The target is a TMCO4 family protein from Aliarcobacter.

Target sequence: MINRDKKIYLYAHSLGTNLVKNSLLELANKNISVEKVHLFGGATSTAGTYEWKNASETVKYGIHNFYSQKDSVLKYLYKTFELGDTPIGLSPISSNCRNIKNYDVSSIVNGHFEYKENLSKILKII

Starting nanobody binder, numbered sequentially along its chain: QVQLVESGGGLVQPGRSLRLSCAASGYNISDSVLAWYRQAPGKQRELVASILGLSLTKYADSVKGRFTISRDNGKNTVYLQMNSLKPEDTAVYYCNVNAGRYWGQGTQVTVSS

A model of the two together, with the target as the first chain:
Amino acid sequence: MINRDKKIYLYAHSLGTNLVKNSLLELANKNISVEKVHLFGGATSTAGTYEWKNASETVKYGIHNFYSQKDSVLKYLYKTFELGDTPIGLSPISSNCRNIKNYDVSSIVNGHFEYKENLSKILKII
Amino acid sequence: QVQLVESGGGLVQPGRSLRLSCAASGYNISDSVLAWYRQAPGKQRELVASILGLSLTKYADSVKGRFTISRDNGKNTVYLQMNSLKPEDTAVYYCNVNAGRYWGQGTQVTVSS
């Protein structure tokens, strides 16, 4: 018997945001809901508006994307490895979807590895 | 205190191989993007190779097929295997962690016939 009282919360940083995005798309196909998703400094493309919208539809309280334009590691990664479109860790997810919230935390987070130490400040923004 | 210590440089003849090592201390590189840069006299520092995760790599065109970057997270170390060395590879080689956040002091590689 599957425990239907369990609530699923997903947190991802950097490359882990790719796994979360793909998992949400699969969970939506299985009609499995997620309570809330937090993405920090994500190394996933902002493009694919339809995919982001679909991913968000299975998340009850929405996808919360925290990004910083001061993230020099993400800038290096996307330029050096030619990964294409801007990552969600440098700019908002390009979606006109009410279930995705974007938070510019450039005033709090000065680098790719500073999210954890500032987590309490970041989460007060919500 | 973070330290990056390069080793393995030296003087070699063209066509020979060298293996550079960069051991990190005071910082765990397992989740880091790692790179090797080089700087020849009178030239700008240039990217030689970079690695993200276990297998996503980028190489300068001049070293493709000859150089291989690798990492050993258990030893907290990044490597550069340099095969078929040419005089134009002569430079100081620098280890780099996280897009300029930490730099080693450099190791000289000289390829001379």

All structures and effects of sequence changes are inferred from computational predictions, not measured.

## Design 1

With p.Lys58Tyr and p.Asn98Arg introduced, predicted affinity falls far below the baseline, initially the starting nanobody. Binder Lys58 in CDR2 originally touches target Thr80 and Phe81 and forms a salt bridge with target Glu82, while Asn98 in CDR3 meets target Phe113. Losing the charge pair may contribute, but the variant cannot be placed reliably.

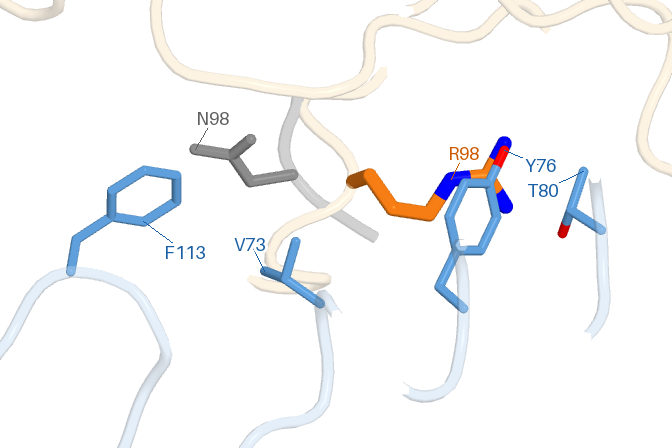
Binder p.Asn98Arg is overlaid on the earlier pose (old side chain gray, new orange) beside target Val73, Tyr76, Thr80 and Phe113 (blue). Here and below, any dashes link polar atoms that lie close in one sampled model; only those that persist from model to model count as bonds in the text.

## Design 2

The combination p.Tyr27Met, p.Ser50Trp and p.Thr57Met rates as a large loss for predicted binding. Binder Tyr27 and Thr57 are peripheral, whereas Ser50 hydrogen-bonds to target Tyr76. Tryptophan may crowd that site, although the new arrangement is uncertain.

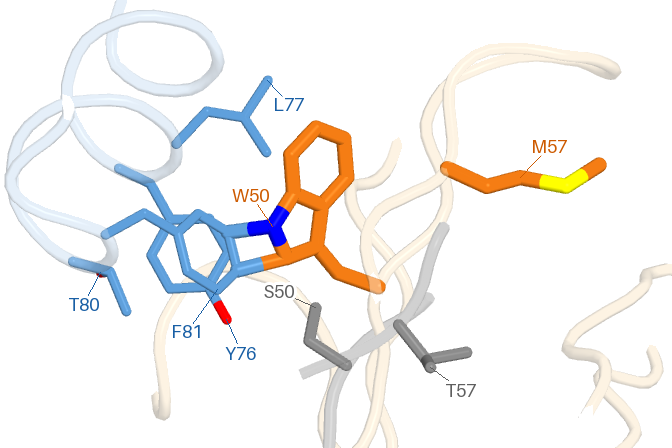
Binder p.Ser50Trp and p.Thr57Met appear with target Tyr76, Leu77, Thr80 and Phe81.

## Design 3

Owing to p.Ser50Met, p.Lys58Phe and p.Asn98Tyr, the modelled complex weakens greatly. No dependable pose emerges. The replacements remove the binder's polar partners for target Tyr76 and Glu82, and added hydrophobic bulk apparently does not compensate.

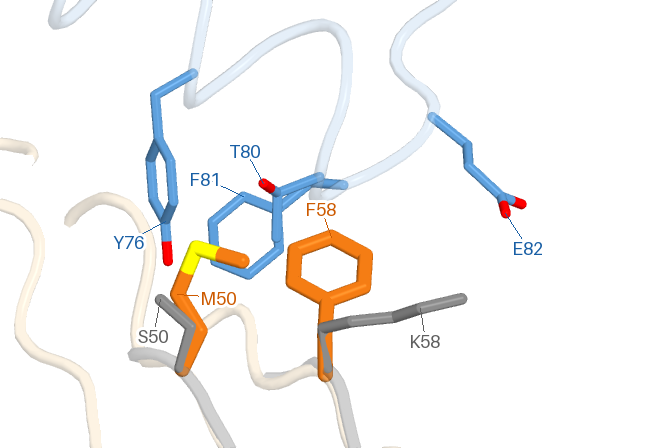
Binder p.Lys58Phe and p.Ser50Met are overlaid on the earlier pose beside target Tyr76, Thr80, Phe81 and Glu82.

## Design 4

Predicted binding strength for the p.Ser50Met and p.Ala99Met variant is lower than for the baseline. Two small binder residues grow: Ser50, bonded to target Tyr76, and Ala99, resting against target Val73 and Tyr76. Space beside this helix may be limited, but the variant's contacts are unresolved.

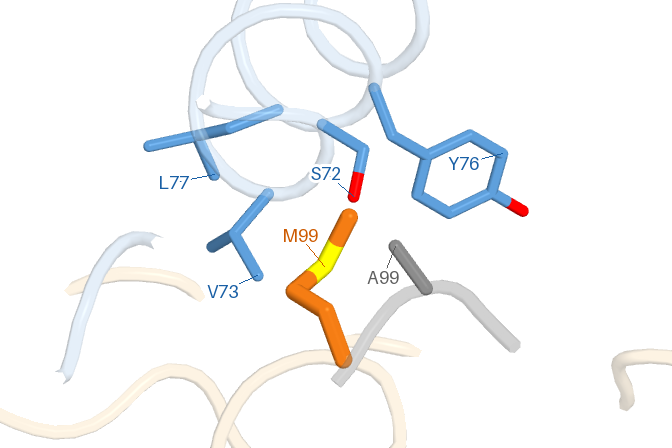
Binder p.Ala99Met appears with target Ser72, Val73, Tyr76 and Leu77.

## Design 5

Carrying p.Ser50Val and p.Leu52Ile, the nanobody is expected to bind much less readily. Valine lacks the hydroxyl of binder Ser50, and isoleucine reshapes the CDR2 side chain lying against target Leu77 and Phe81. Branching near the backbone may fit poorly, though no reliable structure confirms this.

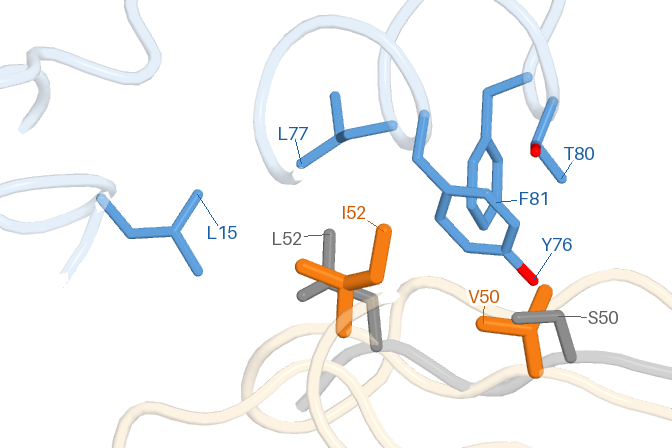
Binder p.Leu52Ile and p.Ser50Val appear with target Leu15, Tyr76, Leu77, Thr80 and Phe81.

## Design 6

With p.Leu52Phe, p.Asn98Asp and p.Arg101Lys introduced, predicted affinity rises sharply, and all three enter the baseline. Binder Phe52 keeps leucine's contacts with target Leu77 and Phe81 and also reaches Leu15. Binder Asp98 meets target Val73 as well as Phe113, while Lys101 has no persistent partner. Broader hydrophobic coverage by the ring is a plausible cause, but it is not isolated.

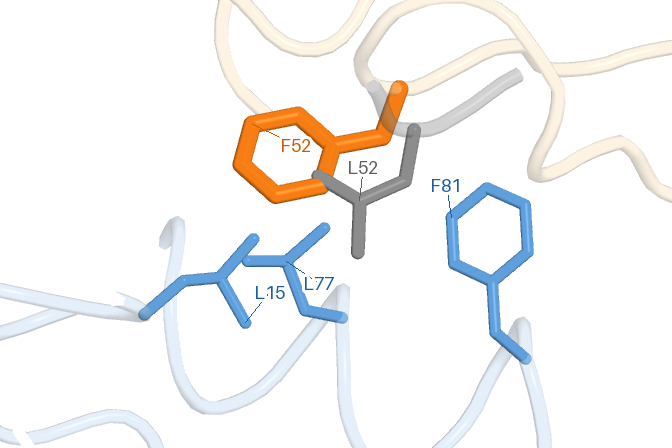
Binder p.Leu52Phe appears with target Leu15, Leu77 and Phe81.

## Design 7

The pair p.Tyr27Asp and p.Leu56Tyr counts as a major setback for predicted binding. In the baseline, binder Tyr27 grazes target Phe113, and binder Leu56 leans on target Phe81. Without a trustworthy pose, neither the new charge nor the larger ring can be singled out.

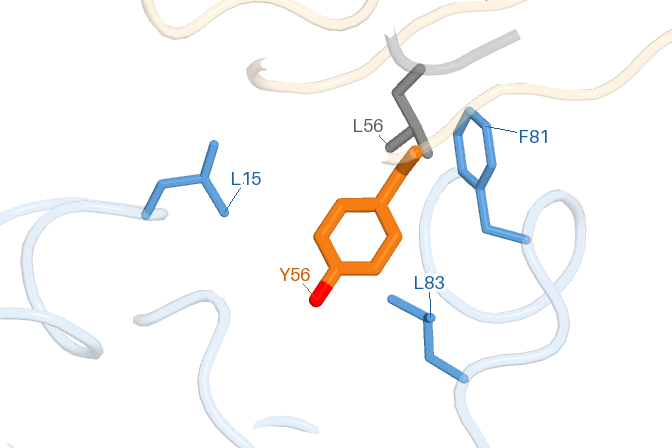
Binder p.Leu56Tyr appears with target Leu15, Phe81 and Leu83.

## Design 8

Following p.Ile51Leu and p.Leu56Ile, the computed complex weakens severely. Binder Ile51 only brushes target Phe81, on which binder Leu56 rests. Both replacements preserve size and hydrophobicity, suggesting that shape matters in CDR2, although the resulting geometry is uncertain.

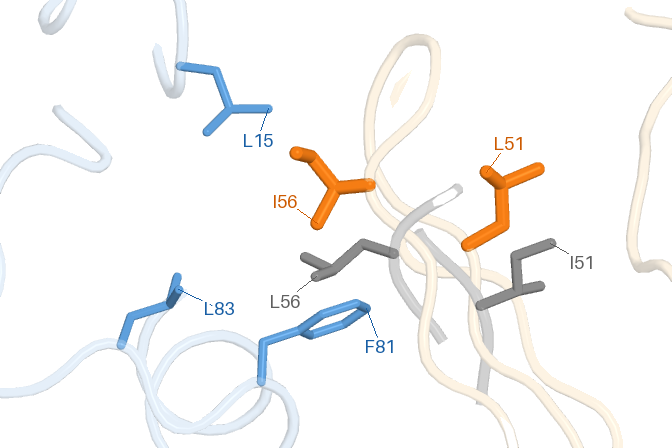
Binder p.Leu56Ile and p.Ile51Leu appear with target Leu15, Phe81 and Leu83.

## Design 9

Modelled binding strength for the p.Tyr27Glu and p.Leu56Met variant is higher than for the baseline, which it replaces. Binder Glu27 makes no lasting contact, but Met56 extends beyond target Phe81 to Leu15 and Leu77, perhaps because its flexible chain follows that hydrophobic surface.

The nanobody also shifts. Its Asp31, Val33 and Phe52 gain target Phe113, Thr80 and Val73, respectively. Binder Ser50 loses its hydrogen bond to target Tyr76, and binder Lys58 and Asp98 leave target Thr80 and Val73, respectively.

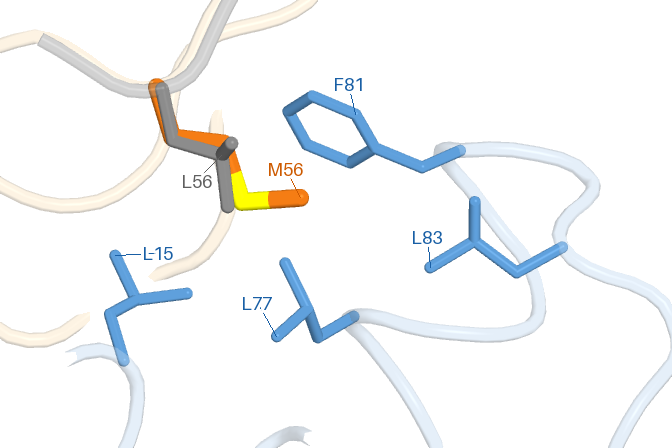
Binder p.Leu56Met appears with target Leu15, Leu77, Phe81 and Leu83, the old binder overlaid on the new pose.

## Design 10

Bearing p.Val33Phe and p.Ala99Pro, the nanobody is predicted to bind far less readily. Baseline Val33 in CDR1 sits against target Tyr76, Leu77, Thr80 and Phe81, and binder Ala99 against target Tyr76 and Lys79. Phenylalanine could crowd the helix and proline could distort CDR3, but the variant has no convincing placement.

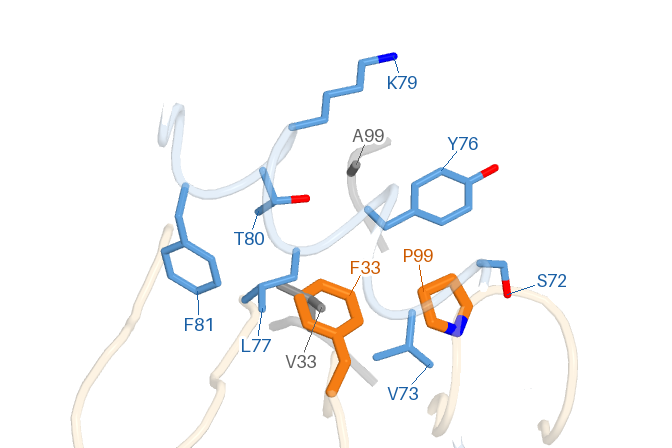
Binder p.Val33Phe and p.Ala99Pro appear with target Val73, Tyr76, Leu77, Lys79, Thr80 and Phe81.

## Design 11

With p.Asp31Asn and p.Ala35Pro introduced, computed affinity drops steeply. Binder residue 31 still meets target Phe113. Binder Pro35 and Asn96 gain packing and a hydrogen bond, respectively, with target Tyr76. However, binder Val33, Asp98 and Ala99 lose target Phe81, Tyr76 and Lys79, respectively, which may outweigh the gains.

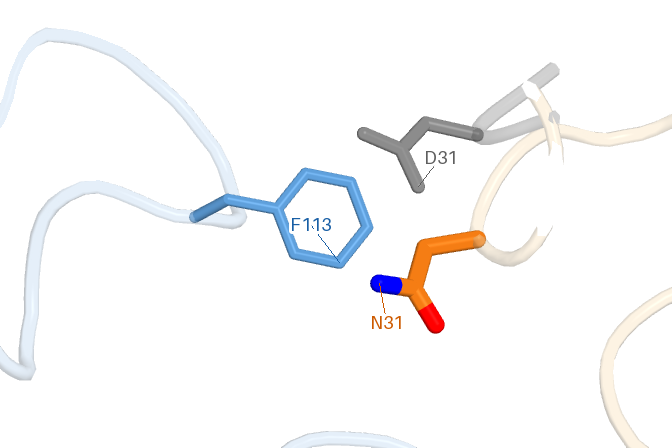
Binder p.Asp31Asn appears with target Phe113.

## Design 12

The set p.Glu27Tyr, p.Met56Leu and p.Asp98Leu amounts to a large predicted loss. It reverses design 9 and places a nonpolar side chain where binder Asp98 meets target Tyr76. Giving up methionine's reach may contribute, though the new contacts cannot be assigned.

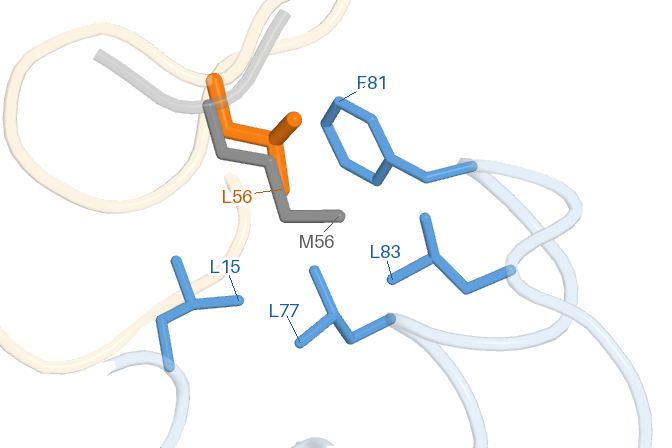
Binder p.Met56Leu appears with target Leu15, Leu77, Phe81 and Leu83.

## Design 13

Owing to p.Asp98Leu and p.Lys101Leu, the predicted complex weakens greatly. Binder residue 98 leaves target Tyr76 and only skims Phe113, while binder Leu101 finds no stable partner. Binder Met56 gains target Leu83, but binder Val33 and Ala99 lose target Phe81 and Lys79, respectively. Polar residues may help position CDR3.

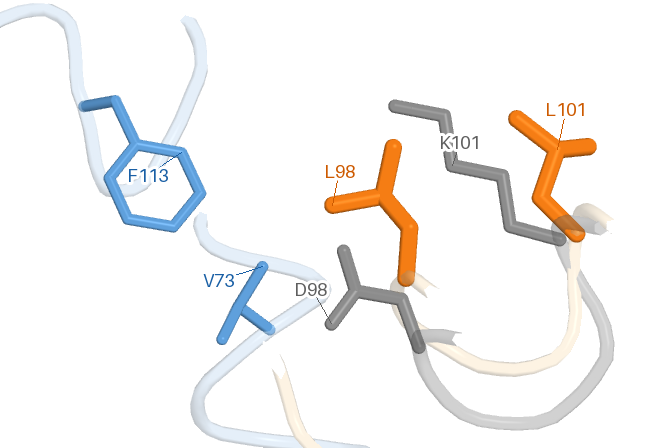
Binder p.Asp98Leu and p.Lys101Leu appear with target Val73 and Phe113, the old binder overlaid on the new pose.

## Design 14

Expected binding strength for the p.Asp31Val and p.Lys58Arg variant is below the baseline. Binder Val31 still touches target Phe113. Binder Arg58 preserves the hydrogen bond to the target Phe81 backbone and the salt bridge to target Glu82, adding packing there. These contacts do not explain the decline.

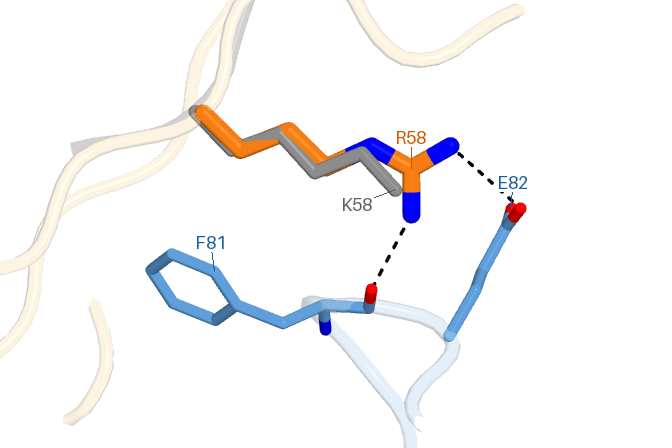
Binder p.Lys58Arg appears with target Phe81 and Glu82.

## Design 15

Given p.Asp31Trp and p.Phe52Tyr, the nanobody is modelled to bind much less readily. Binder Trp31 scarcely reaches target Phe113, binder Tyr52 loses target Val73, and binder Val33 loses target Thr80 and Phe81. Binder Ser50 regains its hydrogen bond to target Tyr76 without rescuing the design. Tryptophan's bulk, or a hydroxyl in a nonpolar patch, may be responsible.

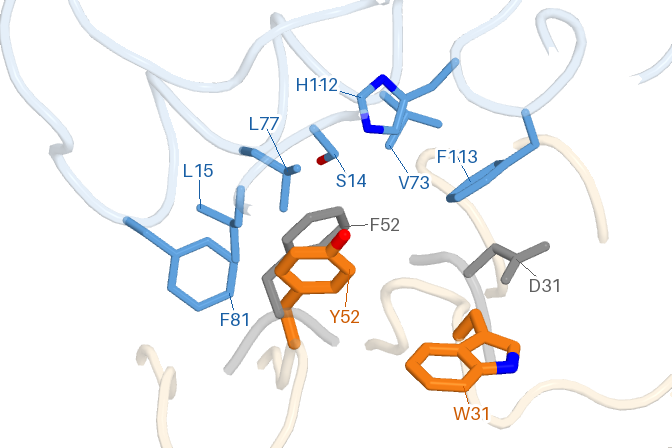
Binder p.Phe52Tyr and p.Asp31Trp appear with target Leu15, Val73, Leu77, Phe81 and Phe113.

## Design 16

With p.Asp31Ser, p.Thr57Asp and p.Lys101Asn introduced, predicted affinity falls sharply. Binder Ser31 keeps target Phe113, binder residue 57 remains marginal beside target Phe81, and binder Asn101 gains a hydrogen bond and packing with target Tyr76. The contacts leave the loss unexplained.

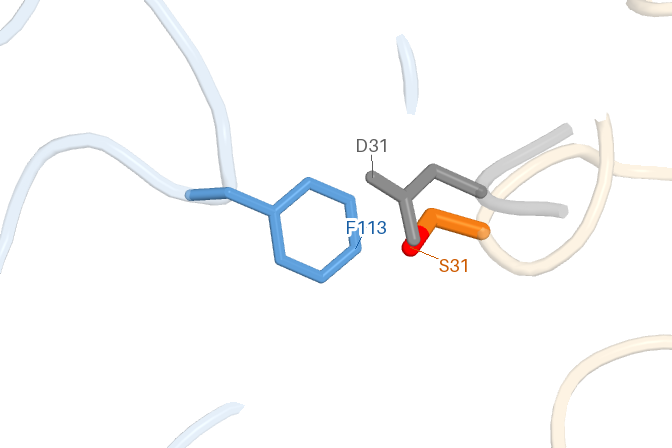
Binder p.Asp31Ser appears with target Phe113.

## Design 17

The pair p.Met56Tyr and p.Asp98Asn rates as a gain for predicted binding and joins the baseline. Binder Tyr56 retains target Leu15, Leu77 and Phe81, binder Asn98 retains target Tyr76, and binder Phe52 newly reaches target Phe113. An aromatic ring may cover the patch better than methionine, though removing the charge at 98 could also help. Tyr56 accompanies a large loss in design 7, so its effect may depend on the surrounding sequence or be masked there by binder Asp27.

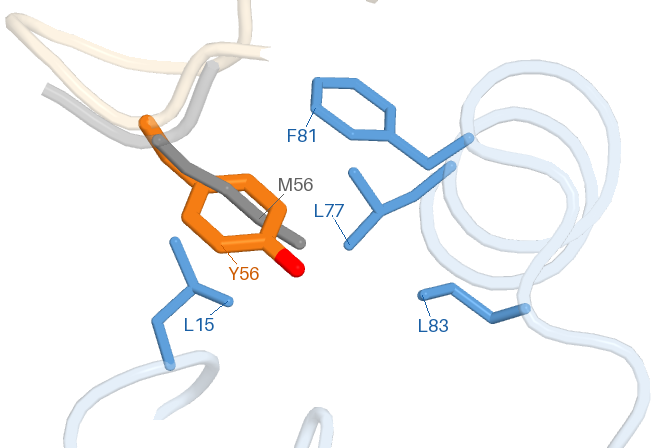
Binder p.Met56Tyr appears with target Leu15, Leu77, Phe81 and Leu83.

## Design 18

Following p.Asp31Glu and p.Phe52Met, the modelled complex weakens severely. The binder's acid beside target Phe113 lengthens, and its ring spanning target Leu15, Val73, Leu77, Phe81 and Phe113 disappears. Methionine may not reproduce that broad surface, although the variant's orientation is unclear.

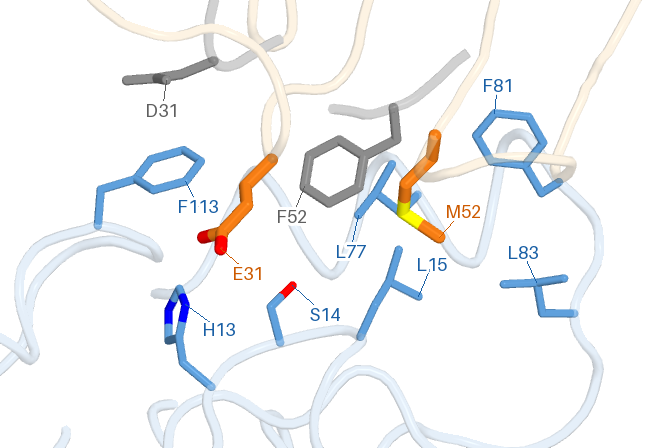
Binder p.Phe52Met and p.Asp31Glu appear with target Leu15, Leu77, Phe81, Leu83 and Phe113.

## Design 19

Computed binding strength for the p.Ile51Thr and p.Asn98Ser variant is far below the baseline. Binder Ile51 hardly contacts target Phe81 and may instead support CDR2, while serine may be too short to replace binder Asn98 against target Tyr76. No reliable pose distinguishes these possibilities.

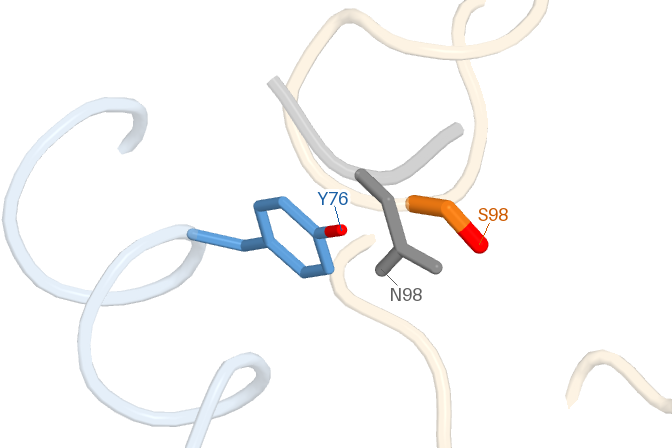
Binder p.Asn98Ser is overlaid on the earlier pose beside target Tyr76.

## Overall result

Design 17 is the best overall, with predicted binding far stronger than at the start. It carries p.Tyr27Glu, p.Leu52Phe, p.Leu56Tyr and p.Arg101Lys, with position 98 restored to asparagine.

Final sequence: QVQLVESGGGLVQPGRSLRLSCAASGENISDSVLAWYRQAPGKQRELVASIFGLSYTKYADSVKGRFTISRDNGKNTVYLQMNSLKPEDTAVYYCNVNAGKYWGQGTQVTVSS

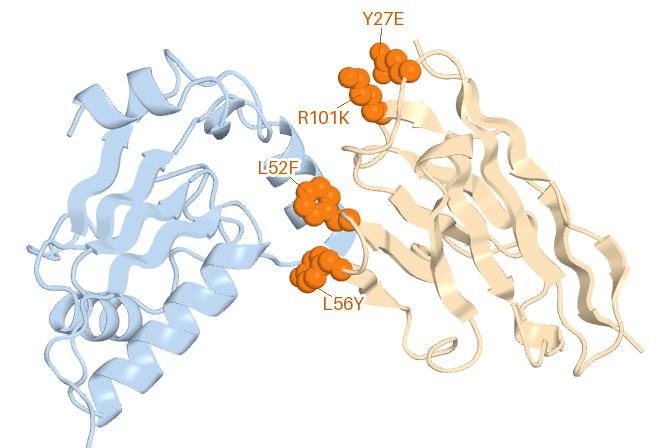
The final complex shows the target in pale blue and the binder in pale orange, with side chains that differ from the start as orange spheres.

## Target preferences

The predictions favor broad hydrophobic coverage of target Leu15, Leu77 and Phe81 by CDR2, with phenylalanine at binder position 52 and tyrosine or methionine at 56. Alongside, binder Lys58 pairs with target Glu82 and the Phe81 backbone. Compact binder residues Val33, Ser50 and Ala99 suit the target helix. Asparagine or aspartate at binder position 98 meets target Tyr76, and binder Asp31 meets target Phe113.

The predictions disfavor designs that enlarge binder positions 33, 50 or 99, put leucine at 98, or replace Asp31, Ile51, Phe52 or Lys58, even conservatively. Every design combines replacements, so these single-position preferences remain inferences.